Designing a nanobody against PurS

The target is phosphoribosylformylglycinamidine synthase subunit PurS from an unclassified Synechococcus.

Target sequence: MPRYQARVLVNLRSSVLDPAGEATRSAAFRLGVDGVSKLRIGKAVELELEAPDEDEARRRLELLSDRLLANPVIENWTLELQQA

Starting nanobody, numbered sequentially rather than by an antibody scheme: EVQLLESGGGLVQPGGSLRLSCAASGRTFGFLPMAWFRQAPGKERELVSEITSGGKTKYADSVKGRFTISRDNSKNTLYLQMNSLKPEDTAVYYCNARQSASGGYIDYWGQGTLVTVSS

All structures and binding effects here come from computational prediction, not laboratory measurement.

The first mutant is F31->Y/S53->G/I106->P. In the starting design, the initial reference, CDR1 residue F31 lies against target E80 and Q82, S53 in CDR2 hydrogen bonds to target E54 and the L81 backbone, and I106 in CDR3 grazes target T78. The mutant scores far below the reference. Its placement on the target is too uncertain to read contacts from. Losing the serine hydroxyl or constraining CDR3 with proline could be responsible, but the effects cannot be separated.

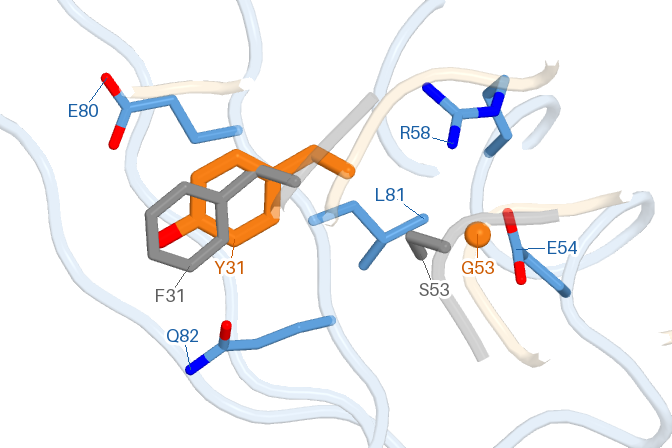
F31->Y and S53->G near target E54, E80, L81 and Q82, with old side chains gray, new ones orange and target residues blue. Here and below, any dashes link polar atoms that lie close in one sampled model; some don't hold up in repeat predictions, and the text doesn't count them.

Next comes S100->L. This CDR3 serine hydrogen bonds to target E62, touches W77 and L79, and pairs backbone to backbone with L79. The mutation is predicted to impair binding. Leucine keeps the pairing and adds contact with target R58, while binder F31 picks up R58 and L81. The E62 hydrogen bond disappears, however, and the extra contact apparently cannot repay it.

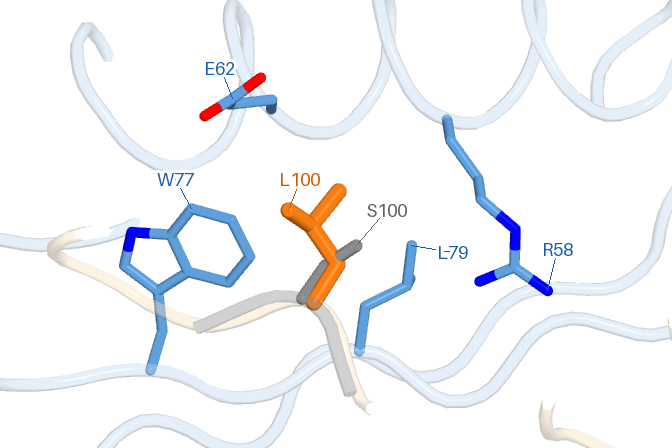
S100->L with target R58, E62, W77 and L79.

S100->F puts an aromatic ring in place of the same E62-bonding serine. It scores far below the reference. Phenylalanine retains the L79 pairing and rests against target R58, but loses E62 and W77. Binder P33 and T52 also let go of target R58 and E54, respectively, which suggests that the ring disturbs the neighboring loops.

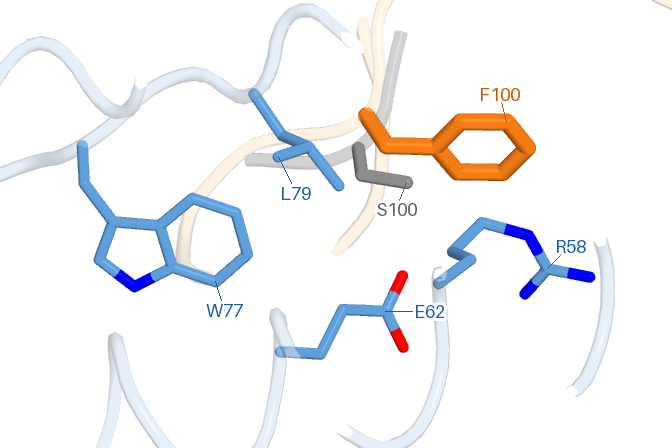
S100->F beside target R58, E62, W77 and L79.

G30->T/P33->I/G54->S changes CDR1 and CDR2. G30 skims target Q82, P33 sits against target R58, and binder G54 bonds to target E54 through its backbone alone. The combination is predicted to improve binding and becomes the reference. T30 stays peripheral, I33 keeps the R58 contact, and S54 adds a side-chain hydrogen bond and close contact with target E54. Binder K56 gains a salt bridge to target D55 and binder S100 a hydrogen bond to R58, though binder T28 and Q99 lose some packing. The added polar bonds plausibly help, but no single mutation can take the credit.

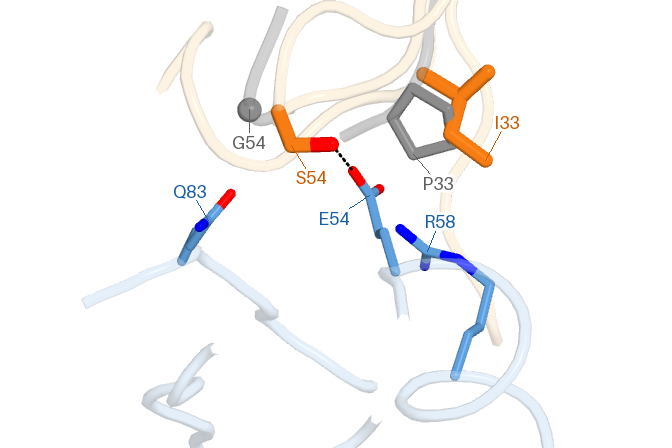
G54->S and P33->I with target E54, R58 and Q83.

S102->E alters a CDR3 serine that nestles against target N76 and W77. Its hydroxyl bonds to N76 and the W77 backbone, and its own backbone pairs with W77. Binding is predicted to be strongly impaired. Glutamate keeps the pairing and forms a salt bridge with target R13, but loses the hydroxyl's bonds. A salt bridge on an exposed surface competes with water and may be worth less than those close-range interactions.

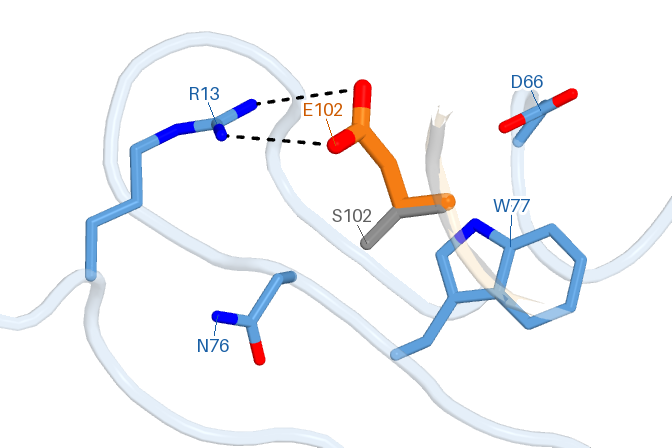
S102->E among target R13, D66, N76 and W77.

With S102->L, the serine bonded to target N76 and W77 becomes hydrophobic. This mutant also lands far below the reference. Leucine touches target P72 and W77 and keeps the backbone pairing, but its side chain cannot hydrogen bond, which is probably the cost.

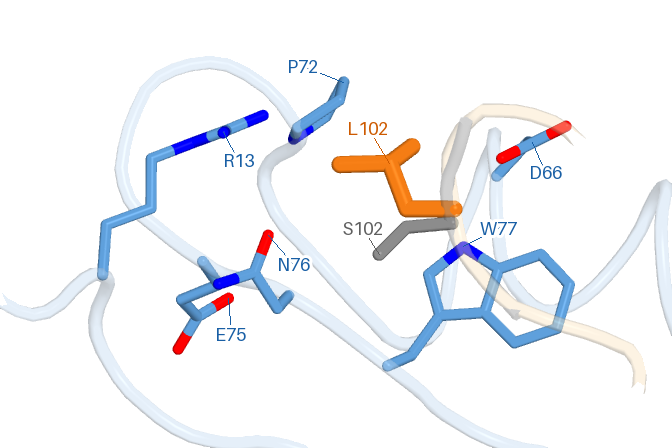
S102->L with target R13, P72, N76 and W77.

T52->S/S54->N/S102->D replaces two CDR2 residues that hydrogen bond to target E54, along with the serine at target N76 and W77. A large impairment of binding is predicted. S52 and N54 still bond to E54, and N54 reaches target Q83, but binder S53 loses its backbone bond to E54. D102 forms a salt bridge with target R13 and holds the W77 backbone, yet drops the N76 hydrogen bond. That echoes the glutamate mutant, although the CDR2 changes may contribute.

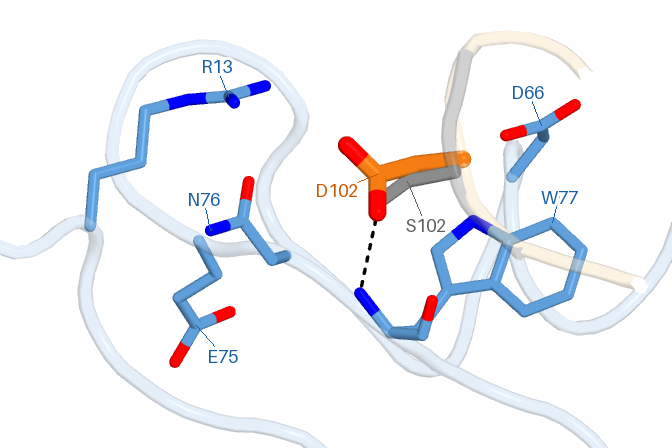
S102->D near target R13, D66, N76 and W77.

S100->G removes a side chain that now hydrogen bonds to both target R58 and E62. The result scores far below the reference. Only the backbone pairing with target L79 survives. Bulk therefore cannot be the whole problem at this position: the hydroxyl itself seems to matter, and glycine may also loosen the loop.

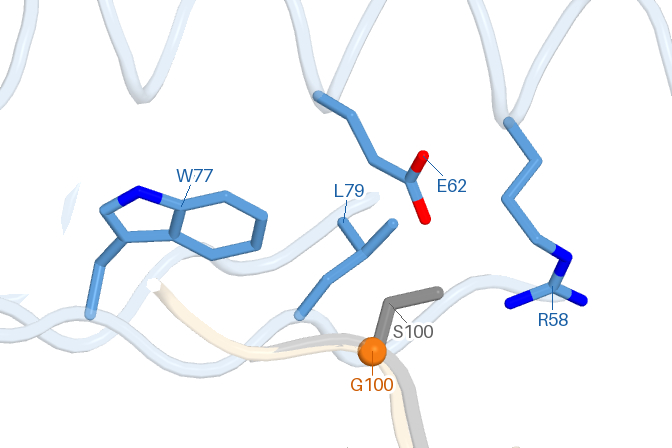
S100->G with target R58, E62, W77 and L79.

S100->D/A101->E/S102->T rewrites the CDR3 stretch along the target's strand, changing both hydrogen-bonding serines and the alanine that rests on target T78. It is predicted to impair binding severely. D100 forms a salt bridge with target R58 but loses E62, whose like charge may repel it. E101 only brushes target W77 and T78, and T102 bonds to W77 but no longer to N76. Binder Q99 also loses its bond to the target L79 backbone, so the damage may have several sources.

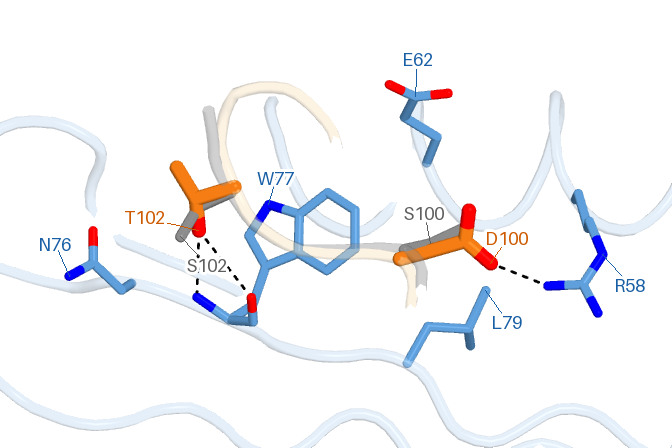
S100->D and S102->T alongside target R58, E62, N76, W77 and L79.

F31->W/S54->P/I106->W touches all three loops. Beforehand, F31 contacts target E80, S54 hydrogen bonds to target E54, and I106 hardly reaches target T78. The mutant falls far below the reference. W31 stays on E80, W106 settles against T78, and P54 contacts target E54, L81 and Q82. However, binder positions 53 and 54 both stop hydrogen bonding to E54. Proline has neither a backbone NH nor a hydroxyl to offer a carboxylate, making it the likeliest cause, though it is not tested alone.

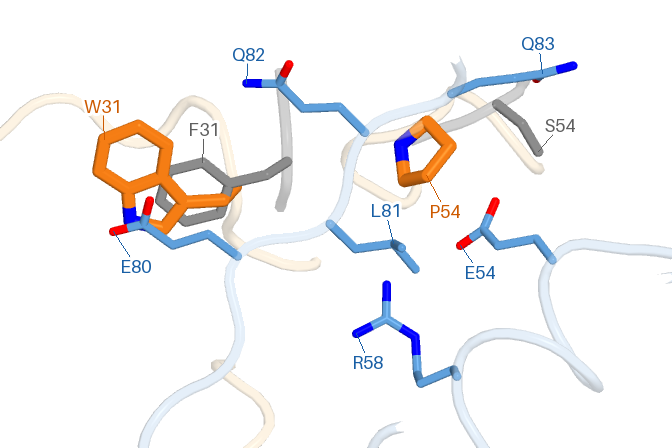
S54->P and F31->W near target E54, E80, L81 and Q82.

S53->L/S54->Y/S102->Y enlarges the two serines bonded to target E54 and the one bonded to target N76 and W77. Predicted binding is greatly impaired. No reliable bound arrangement emerges, so crowding at these polar sites is only a guess.

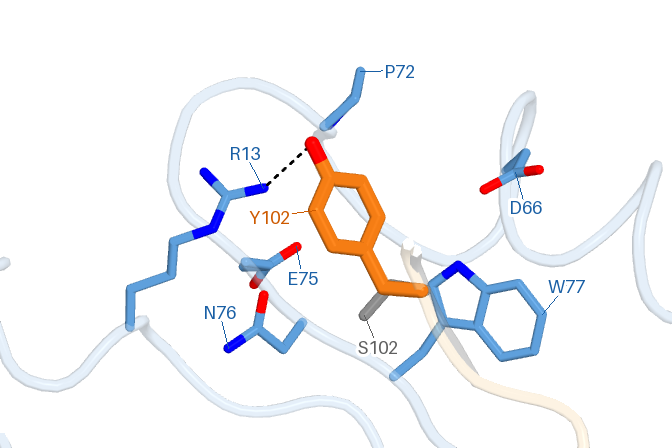
S102->Y with target R13, P72, N76 and W77.

I33->A shortens the CDR1 side chain lying against target R58. It scores below the reference. Alanine makes no lasting contact with the target, and the hold of binder S53 and S54 on target E54 loosens. Isoleucine may both cover the hydrocarbon part of the arginine and support CDR2.

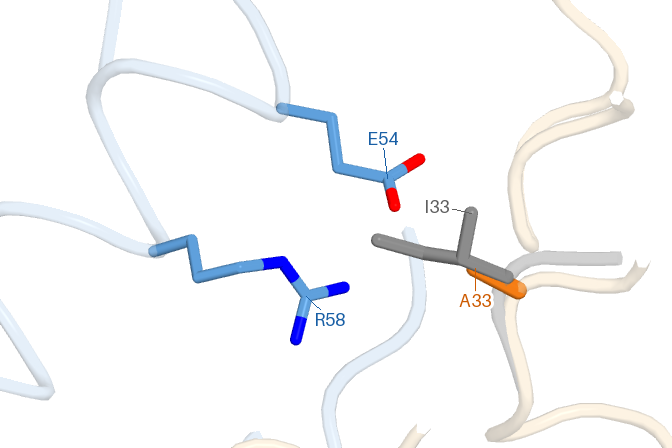
I33->A beside target E54 and R58.

F31->Y, now on its own, adds a hydroxyl to the ring that contacts target E80. It scores about level with the reference and is not kept. Tyrosine touches target E80 and L81 without making a hydrogen bond. This hints that the first mutant's drop came from its other mutations, although the background differs.

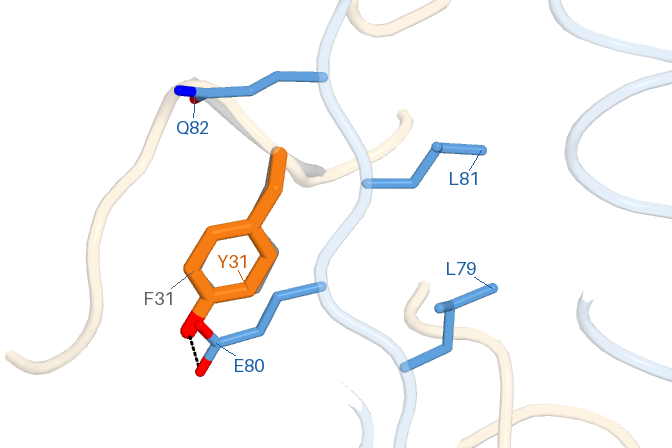
F31->Y along target L79, E80, L81 and Q82.

S102->Q swaps the serine at target N76 and W77 for a longer, neutral polar residue. The swap is predicted to impair binding, though less than glutamate or leucine. Glutamine keeps the backbone pairing and makes a side-chain hydrogen bond to W77, which may compensate in part, but the N76 bond is again missing.

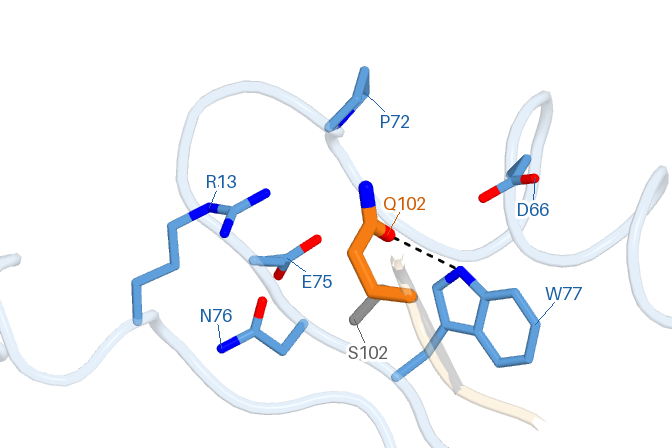
S102->Q near target P72, E75, N76 and W77.

K56->R exchanges the CDR2 lysine that forms a salt bridge with target D55. This mutant scores above the reference and replaces it. Arginine keeps the bridge, while binder S53 loses its side-chain bond to target E54. The contacts do not explain the gain, although arginine's flat guanidinium group may suit the carboxylate better.

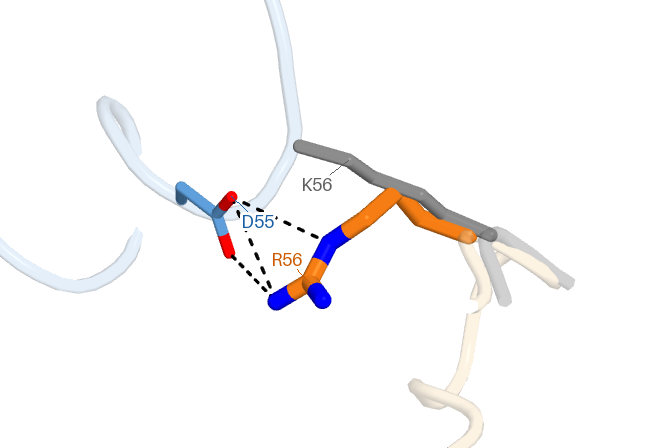
K56->R with target D55.

S100->M puts a flexible nonpolar chain in place of the serine bonded to target R58 and E62. Predicted binding is impaired. Methionine lies against target R58, W77 and L79 and keeps the backbone pairing, but forms neither of the hydroxyl's bonds. As with leucine, packing seems only a partial substitute.

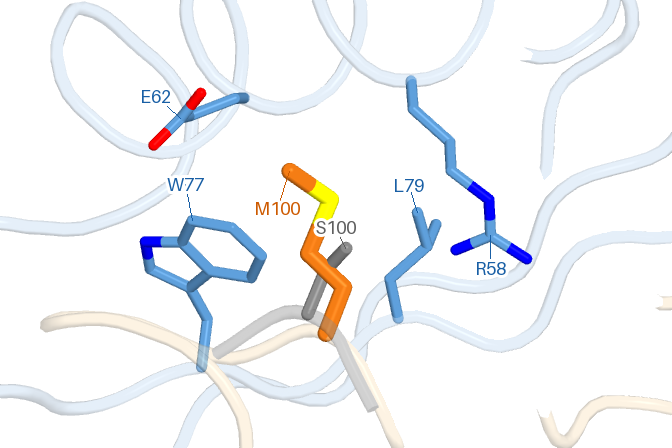
S100->M among target R58, E62, W77 and L79.

I33->F/S53->A/S102->G changes the isoleucine on target R58, the serine bonded to target E54 and the L81 backbone, and the serine at target N76 and W77. It comes in far below the reference. F33 finds no consistent partner despite its size, while A53 and G102 keep only their backbone bonds to E54 and W77, respectively. Any of these losses could contribute.

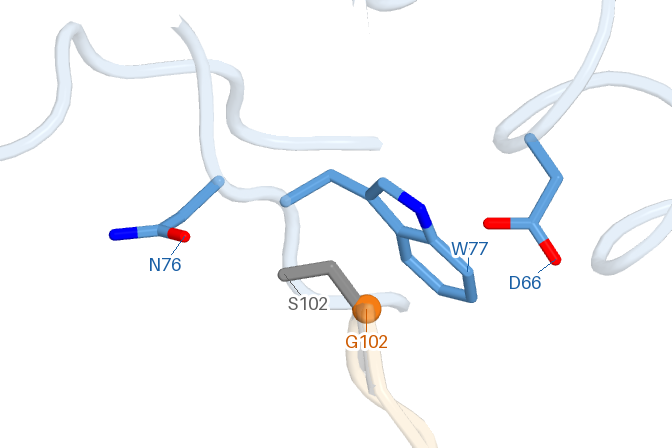
S102->G near target D66, N76 and W77.

In F31->V/T52->S/Y105->F, the outgoing F31 contacts target E80 and L81, T52 bonds to and leans against target E54, and Y105 in CDR3 grazes target E62. The mutant scores below the reference. V31 trades L81 for target Q82, S52 keeps its hydrogen bond without the packing, and F105 no longer engages the target. Binder S53 regains its side-chain bond to E54, but several small losses may outweigh that.

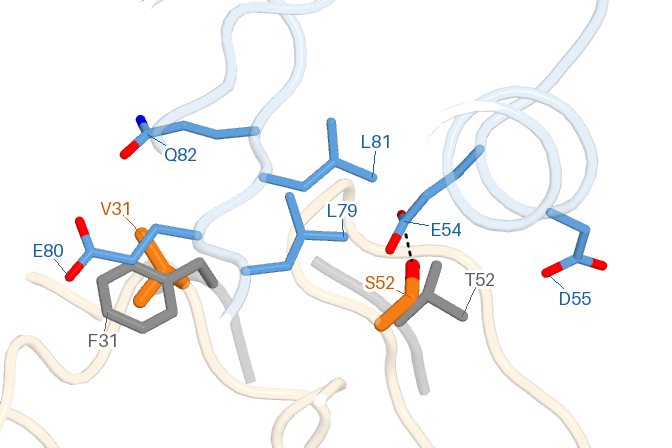
F31->V and T52->S with target E54, E80, L81 and Q82.

The best design overall carries G30->T/P33->I/G54->S/K56->R. It scores above the start and has a confidently predicted interface.

Final sequence: EVQLLESGGGLVQPGGSLRLSCAASGRTFTFLIMAWFRQAPGKERELVSEITSSGRTKYADSVKGRFTISRDNSKNTLYLQMNSLKPEDTAVYYCNARQSASGGYIDYWGQGTLVTVSS

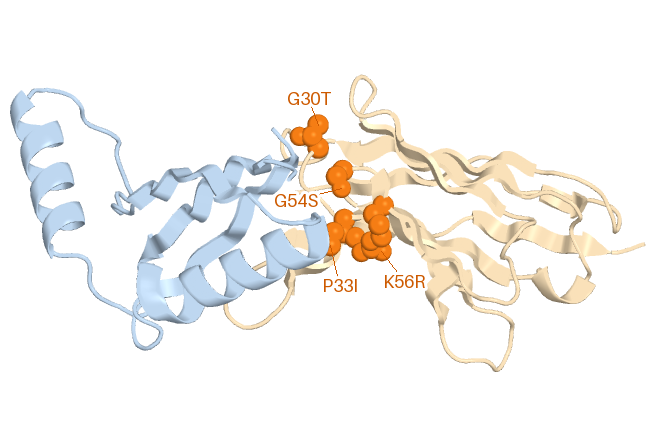
The final complex, with the target pale blue, the binder pale orange and side chains that differ from the start as orange spheres.

For this target, the predictions favor a CDR3 whose backbone pairs with target W77 and L79, with serine at binder position 100 to bond target R58 and E62, and serine at 102 to bond N76 and W77. Every single substitution tried at either position scores lower, even when it adds packing or a salt bridge. Between them, alanine at 101 rests on target T78.

In CDR2, the favored arrangement is small hydroxyl residues at binder positions 52 to 54 around target E54, with arginine at 56 facing target D55. In CDR1, isoleucine at 33 is preferred over alanine against target R58, and either phenylalanine or tyrosine suits position 31 near target E80. The predictions argue against removing or enlarging the CDR3 serines and, less directly, against proline or bulky residues beside target E54.